# Reading a minibinder's interface with a YdhG-like protein

The target, a YdhG-like domain-containing protein from Flavobacteriales: MNPIQEYFYRIEEPDRSTLLFLRKKILESDQENITETFSFGLPFFKYKKKMLCYLYYSKKHKKHYVSFYHGDRLNHPELIQEGRKKFKILLINEEEDLPVQLILNLITEVKQFIKA

The starting minibinder: MEELIRALERARDEISSASGIRRMAREIEEALEEMVRAGKGMFDIMDFLVDVENVLVDHEYWLERNRPDLLEEFLRLMASLERLADRIVRALQ

Computed backbone of the complex, before any changes:
Amino acid sequence: MNPIQEYFYRIEEPDRSTLLFLRKKILESDQENITETFSFGLPFFKYKKKMLCYLYYSKKHKKHYVSFYHGDRLNHPELIQEGRKKFKILLINEEEDLPVQLILNLITEVKQFIKA
Amino acid sequence: MEELIRALERARDEISSASGIRRMAREIEEALEEMVRAGKGMFDIMDFLVDVENVLVDHEYWLERNRPDLLEEFLRLMASLERLADRIVRALQ
């Protein structure tokens, strides 16, 4: 099992299935230019090798989240910064549907700030 | 830290020689070690590392086009930096 698969395997359901679905949607949204790496023990997604977003878990909020690079330039009200300089996070709420389209739209915004 | 990032963005002359590339790598290593000594948290260090990585990708593309003779050395040093960074961040998790 590769390290990325192992990361998700250790997550309990239903969160594992939710995050695997999100991972799939992110990769499918731009199969040519988005790649996945495993850095610092976490799944990172890159656009043309440059940082786009990553997945992690917030012990403070007890929730998984997506962290978006260039978050200081993103203005969605549900994004929070919590001392991060250039990242903002979107918490994944278990009681709500996964906001896949919002996440993909935010990724599209981040791409506009990446100079390739 | 912002000053180092800006300096790295303008480091075209440094990456035009093997000694310049090694000097640049040492500056990044020293900054990481200083952040650890200053008690910086995991997210502060990750913010720095992502900024550094994005700048280094631009240099990688430039070397590939203009000085491919230096590309192998550049990539080797960046891989070494990545391993150091990974150890530091994992220790803070």

The target site combines aromatic residues (Phe40, Tyr54, Tyr56, Tyr69, Phe87) with basic ones (Lys46, Lys48 to Lys50, Arg84 to Lys86). The binder meets it with helices 3 and 4.

All structures and binding outcomes here are computed, not measured. Each mutant is built on and compared with the current lead, initially the starting design. Residues belong to the binder unless called the target's.

## The middle of helix 3 and its neighbours

Does Asn54Leu affect binding? It seems to: predicted binding weakens sharply. Asn54 hydrogen-bonds to the target's Tyr69 and Met51 backbone. A leucine side chain cannot, which may explain why the mutant has no reliable placement.

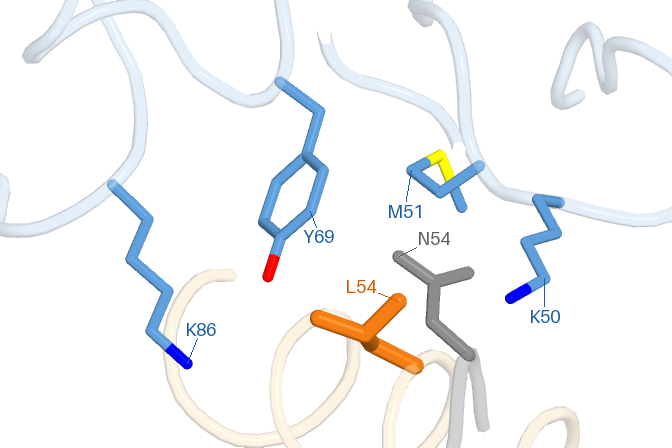
Asn54Leu (old side chain gray, new orange) with target Lys50, Met51, Tyr69 and Lys86 (blue). In every panel, a dashed line is a polar contact in that particular model; the discussion ignores those that don't recur across predictions.

Is Val50Asp/Ala85Val/Arg90Phe enhancing, neutral or detrimental? Strongly detrimental, by prediction, and the bound arrangement becomes uncertain. Val50 nestles against target Met51, Tyr69 and Phe87, where burying a charge is plausibly costly, though the helix 4 mutations near target Phe40 may contribute.

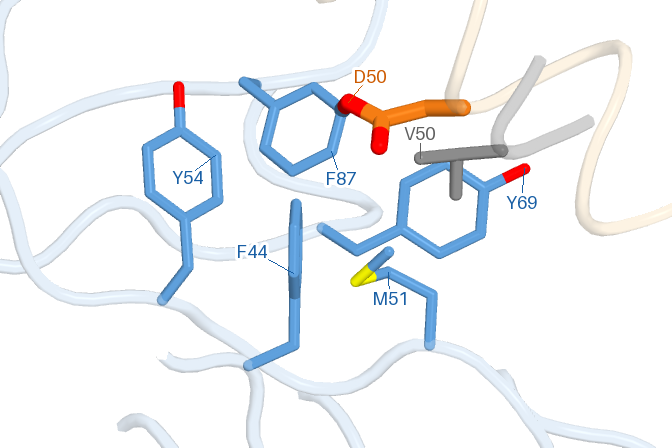
Val50Asp with target Met51, Tyr69 and Phe87.

Could Glu82Arg cost the binder some grip? No, the modelled grip tightens, and this mutant becomes the current lead. Glu82, on helix 4, only grazes target Ser39, and arginine finds no lasting partner, so the contacts leave the gain unexplained.

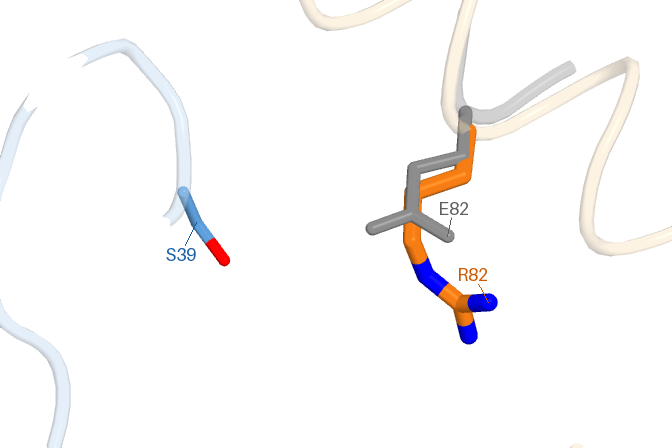
Glu82Arg with target Ser39.

How does binding shift, if at all, with Met42Ile/Phe43Glu/Asp47Phe? The prediction shifts far downward, with no dependable complex. In the current lead, Met42 rests on target Tyr56, Phe43 lies against target Arg84, and Asp47 hydrogen-bonds to the target's Lys85 backbone. Disturbing any of these could be responsible.

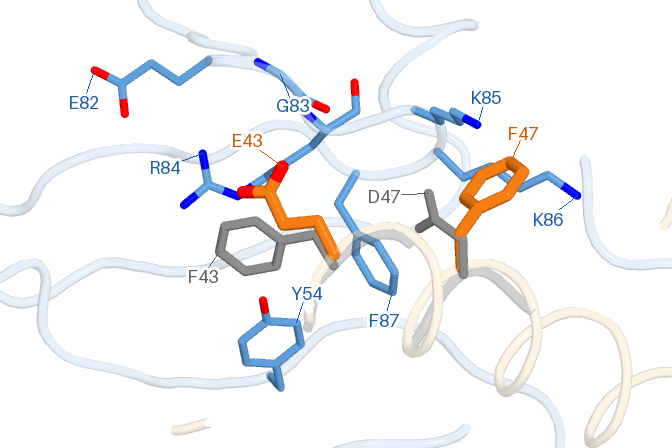
Asp47Phe and Phe43Glu, overlaid on the earlier pose, with target Arg84 to Phe87.

Is Asp47Glu/Asn54Asp/Gln93Arg worth making? Probably: a gain is predicted, and all three mutations are kept. The longer Glu47 hydrogen-bonds to the backbone of target Lys86 as well as Lys85. Asp54 trades its bond to target Met51 for a salt bridge with target Lys50. The terminal Arg93 adds hydrogen bonds to target Gly41 and Tyr56. No single mutation can claim the credit.

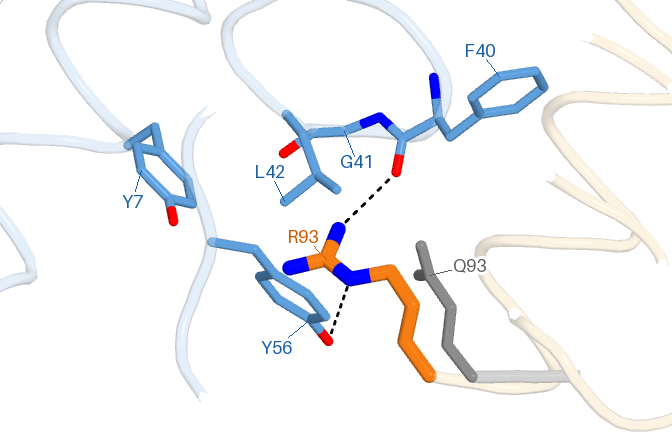
Gln93Arg with target Phe40, Gly41 and Tyr56.

## The basic loops and the binder's outer surface

Does Ala25Arg/Glu47Asp/Arg93Gln affect binding? Apparently: predicted binding weakens. Asp47 loses the hydrogen bonds to target Lys85 and Lys86, and Gln93 keeps only the one to target Phe40. Position 25, on helix 2, stays clear of the target. Which change matters is unresolved.

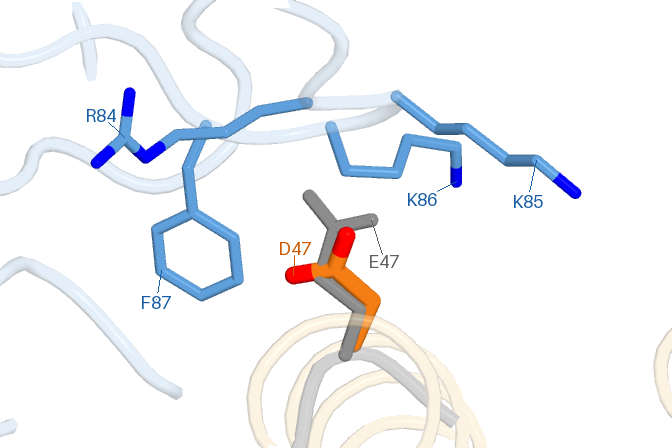
Glu47Asp with target Arg84 to Phe87.

How would you classify Phe43Leu/Val57Asp/Val89Met? As very detrimental to computed affinity. Val57 lies along target Lys49 and Lys50, whereas aspartate pairs with target Lys46. Nearby, Glu60 and Tyr61 lose their bonds to the target's lysine loop, suggesting that this end of helix 3 loosens. Leu43 leaves target Tyr56, while Met89 still meets target Phe40.

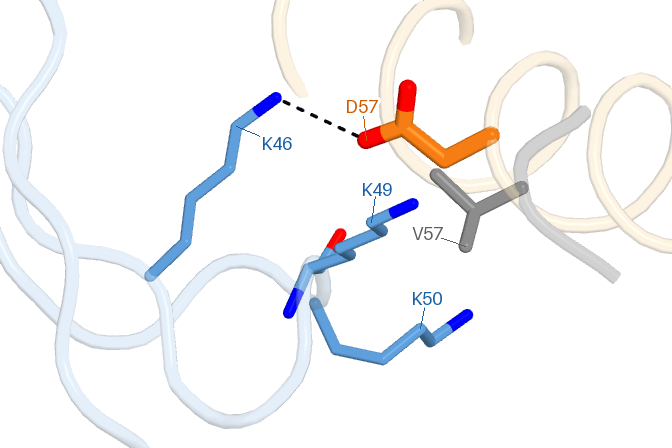
Val57Asp with target Lys46, Lys49 and Lys50.

Could Phe43Ile/Asp54Met/Glu60Tyr cost some grip? Yes, the predicted grip loosens greatly. Met54 and Tyr60 give up the salt bridges to target Lys50 and Lys49, and Ile43 moves from target Tyr56 to Arg84. Taken with Asn54Leu, this suggests that position 54 needs a polar group.

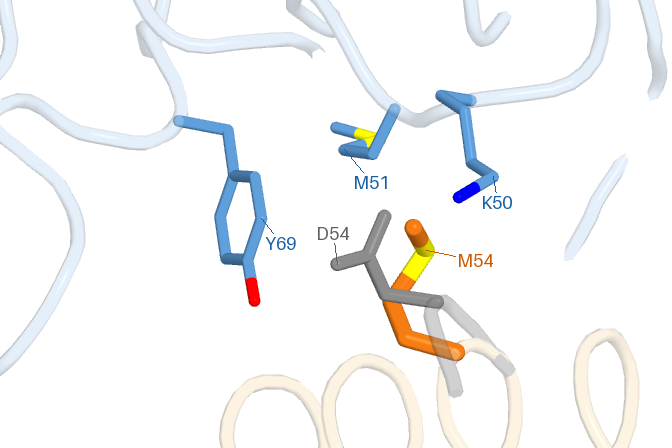
Asp54Met with target Lys50, Met51 and Tyr69.

Does binding shift with Ile5Val? No appreciable shift is predicted, and the current lead stands. Neither side chain at this helix 1 position engages the target.

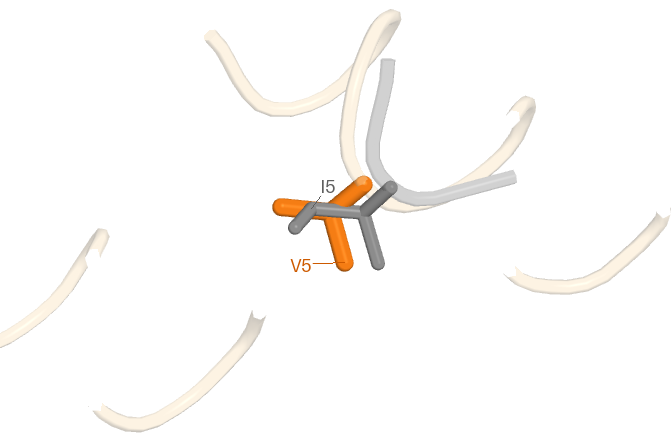
Ile5Val, with no target residue close enough to draw.

## Around target Phe40 and Tyr56

Is Leu49Trp/Glu60Tyr/Val89Tyr worthwhile? Not for binding: little change is expected, and it is not kept. Trp49 and Tyr89 contact target Phe40 as their smaller predecessors do, so there seems to be room for bulk. Tyr60 leans on target Lys49 in place of a salt bridge.

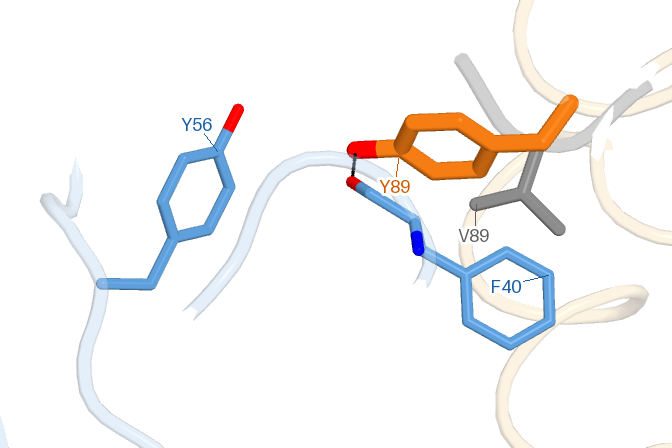
Val89Tyr with target Phe40 and Tyr56.

Does Met42Trp/Tyr61Asp/Arg93Val alter binding? It seems to: modelled binding weakens. Trp42 retains contact with target Tyr56, but Val93 drops the hydrogen bonds to target Phe40, Gly41 and Tyr56, and Asp61 drops the one to the target's Lys48 backbone. These losses may add up.

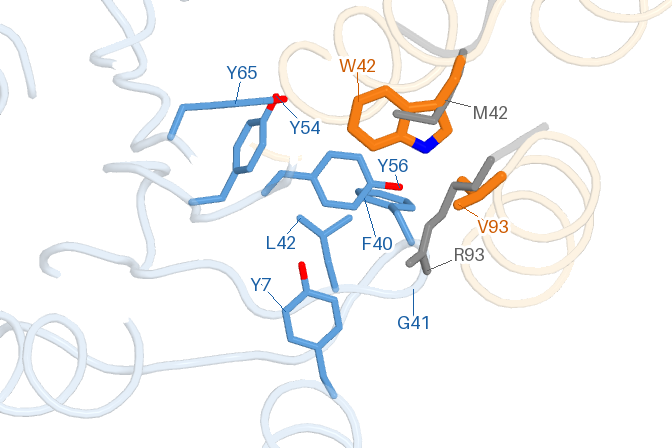
Arg93Val and Met42Trp with target Phe40, Gly41 and Tyr56.

Is Glu9Arg/Leu49Ala/Arg93Gln enhancing, neutral or detrimental? Enhancing, by prediction, and it becomes the current lead. Ala49 still reaches target Phe40, and Gln93 still bonds to that residue's backbone. Yet the bonds to target Gly41 and Tyr56 vanish, and Arg9 on helix 1 brings a like charge near target Lys86. The contacts do not account for the improvement.

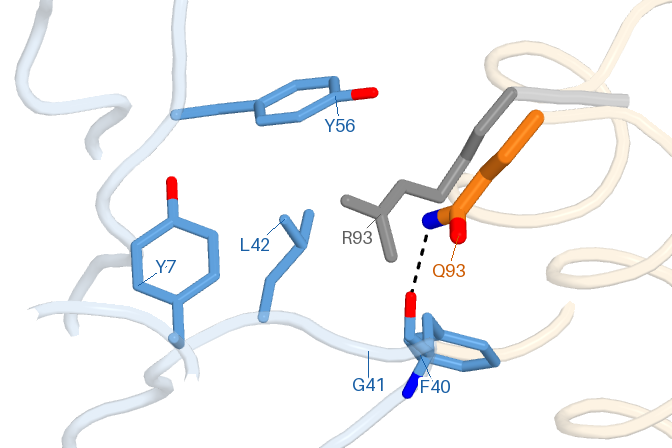
Arg93Gln with target Phe40, Gly41 and Tyr56.

## Along helix 3 and the supporting helices

Could Lys40Glu loosen the binder's hold? No, the computed hold stays about the same, and the mutation is left out. This binder loop position has no stable target partner with either charge.

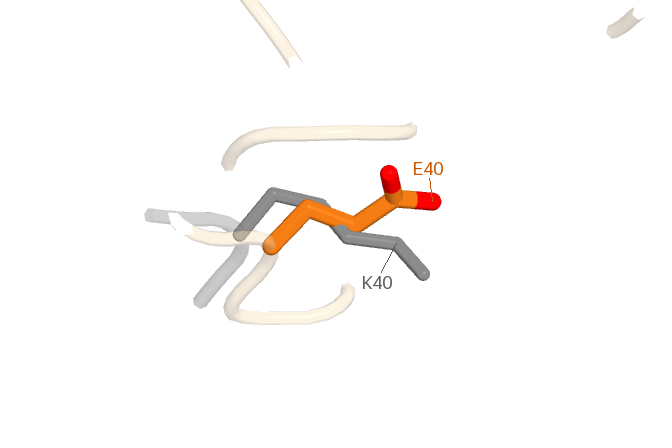
Lys40Glu, with no target residue in range.

Which way, if any, does Ser16Gly/Glu47Asp/Asp54Asn move binding? Predicted binding hardly moves, so the current lead remains. Asp47 keeps the bond to the target's Lys85 backbone, and Asn54 replaces the salt bridge with a bond to the target's Met51 backbone. Position 16 is off the interface. Closely related polar side chains appear interchangeable here.

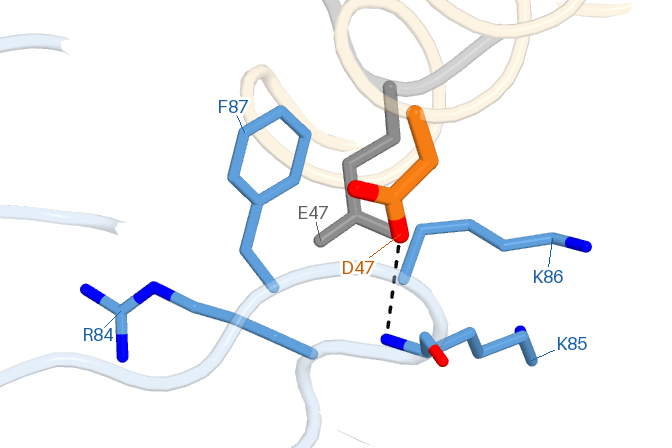
Glu47Asp with target Arg84 to Phe87.

Is Met42Tyr/Asp51Leu/Arg90Ile worth trying? Probably not: binding is predicted to fall steeply. The binder shifts position, and Tyr42 bonds to the target's Phe40 backbone instead of resting on target Tyr56. Leu51 cannot hydrogen-bond to target Tyr69, and Ile90 loses touch with target Phe40. The three effects cannot be separated.

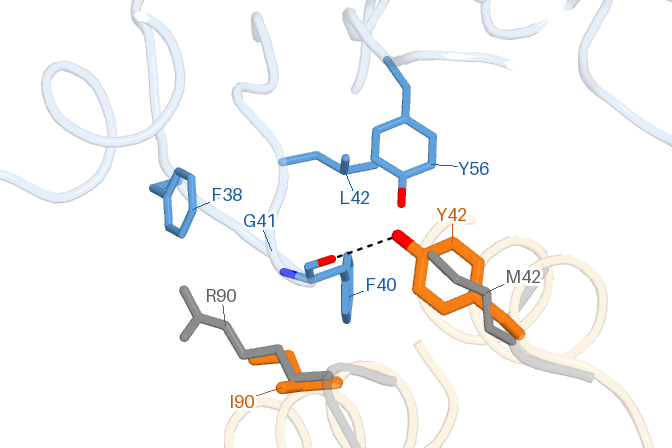
Arg90Ile and Met42Tyr with target Phe38, Phe40 and Tyr56.

Does Arg23Glu/Asp51Arg/Tyr61Asp affect binding? Not noticeably in the prediction, and it is not adopted. Arg51 lies against target Tyr69 and Lys86 without aspartate's hydrogen bond, Asp61 releases target Lys48, and position 23 makes no contact. The hydrogen bonds from positions 51 and 61 therefore look dispensable.

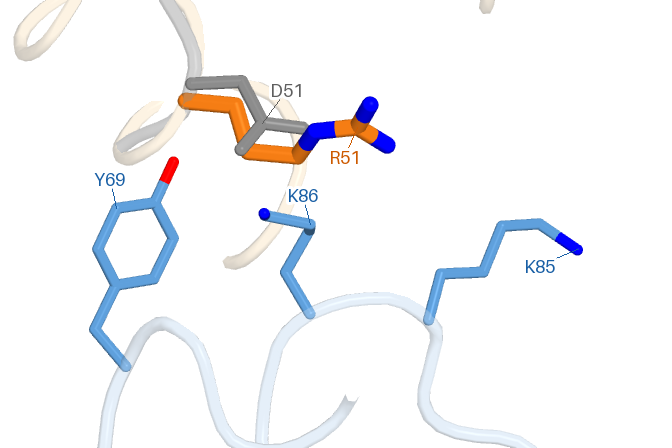
Asp51Arg with target Tyr69, Lys85 and Lys86.

How would you classify Glu47Lys/Ala85Ile/Val89Ile? As severely detrimental to predicted affinity, with no trustworthy pose. Glu47 holds the backbone of target Lys85, in a basic loop that may repel lysine. The isoleucines beside target Phe40 could also fit poorly.

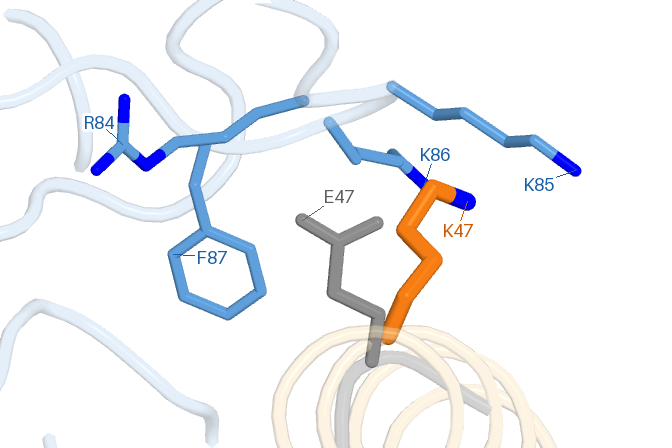
Glu47Lys, overlaid on the earlier pose, with target Arg84 to Phe87.

Could Arg9Glu/Glu14His/Met78Gln cost any grip? No, the modelled grip is much as before, and the current lead stays. Glu9 removes the like charge near target Lys86, which apparently matters little. Positions 14 and 78 make no lasting target contact.

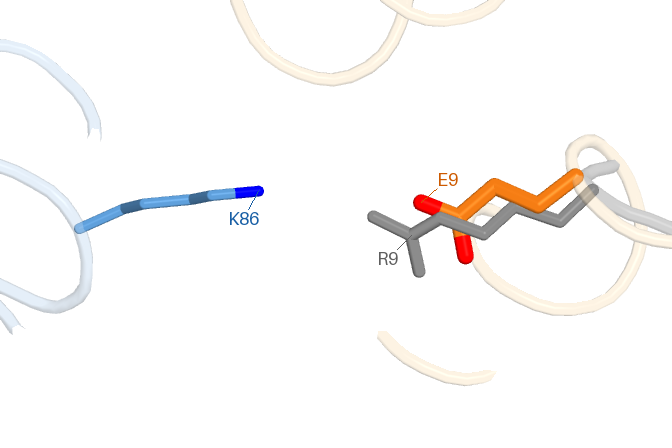
Arg9Glu with target Lys86.

How does binding shift, if at all, with Phe43Leu/Glu47Asp/Val57Ile? It is predicted to hold level, and the mutant is not kept. Leu43 still meets target Tyr56, Asp47 touches target Phe87 without the backbone bond, and Ile57 stays on target Lys50. These conservative swaps seem to preserve enough packing.

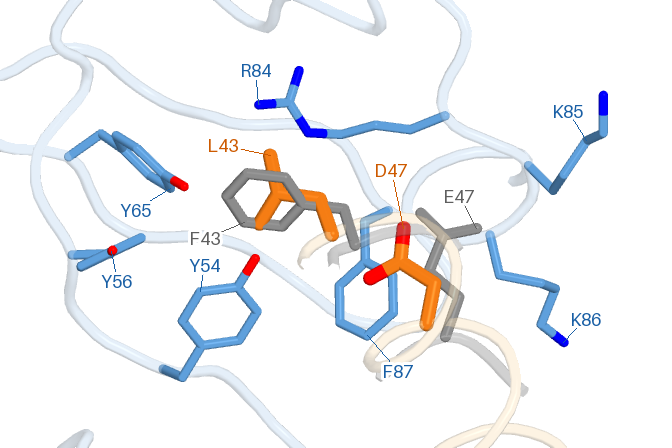
Glu47Asp and Phe43Leu with target Tyr56, Arg84 and Phe87.

## The whole interface

The best design overall: MEELIRALRRARDEISSASGIRRMAREIEEALEEMVRAGKGMFDIMEFAVDVEDVLVDHEYWLERNRPDLLEEFLRLMASLRRLADRIVRALQ

It carries Glu9Arg/Asp47Glu/Leu49Ala/Asn54Asp/Glu82Arg and is predicted to bind far better than the start, with a confidently modelled interface. Only Glu82Arg shows its benefit in isolation.

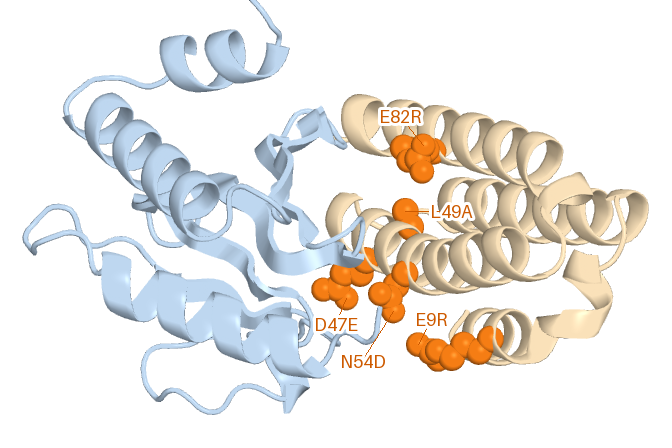
The final complex, target pale blue and binder pale orange, with side chains changed from the start as orange spheres.

The predictions favor a helix 3 with nonpolar side chains on the target's aromatics and polar or acidic ones toward its lysines. Position 54 suits Asp or Asn, and position 47 suits Glu, often also Asp. Met42, Met46 and Val50 supply nonpolar packing, with Phe or Leu at 43 and Val or Ile at 57. Glu53 and Asp58 pair with target lysines, although they, like Met46, are untested.

Around target Phe40, positions 49 and 89 accept small or large side chains, while Gln or Arg at 93 bonds to the backbone. Arginine is favored over glutamate at 82.

The clearest thing to avoid is a hydrophobic residue at 54. On evidence from combined mutations only, the predictions also disfavor acids at 43, 50 or 57, Lys or Phe at 47, and replacing Met42, Ala85 or Arg90.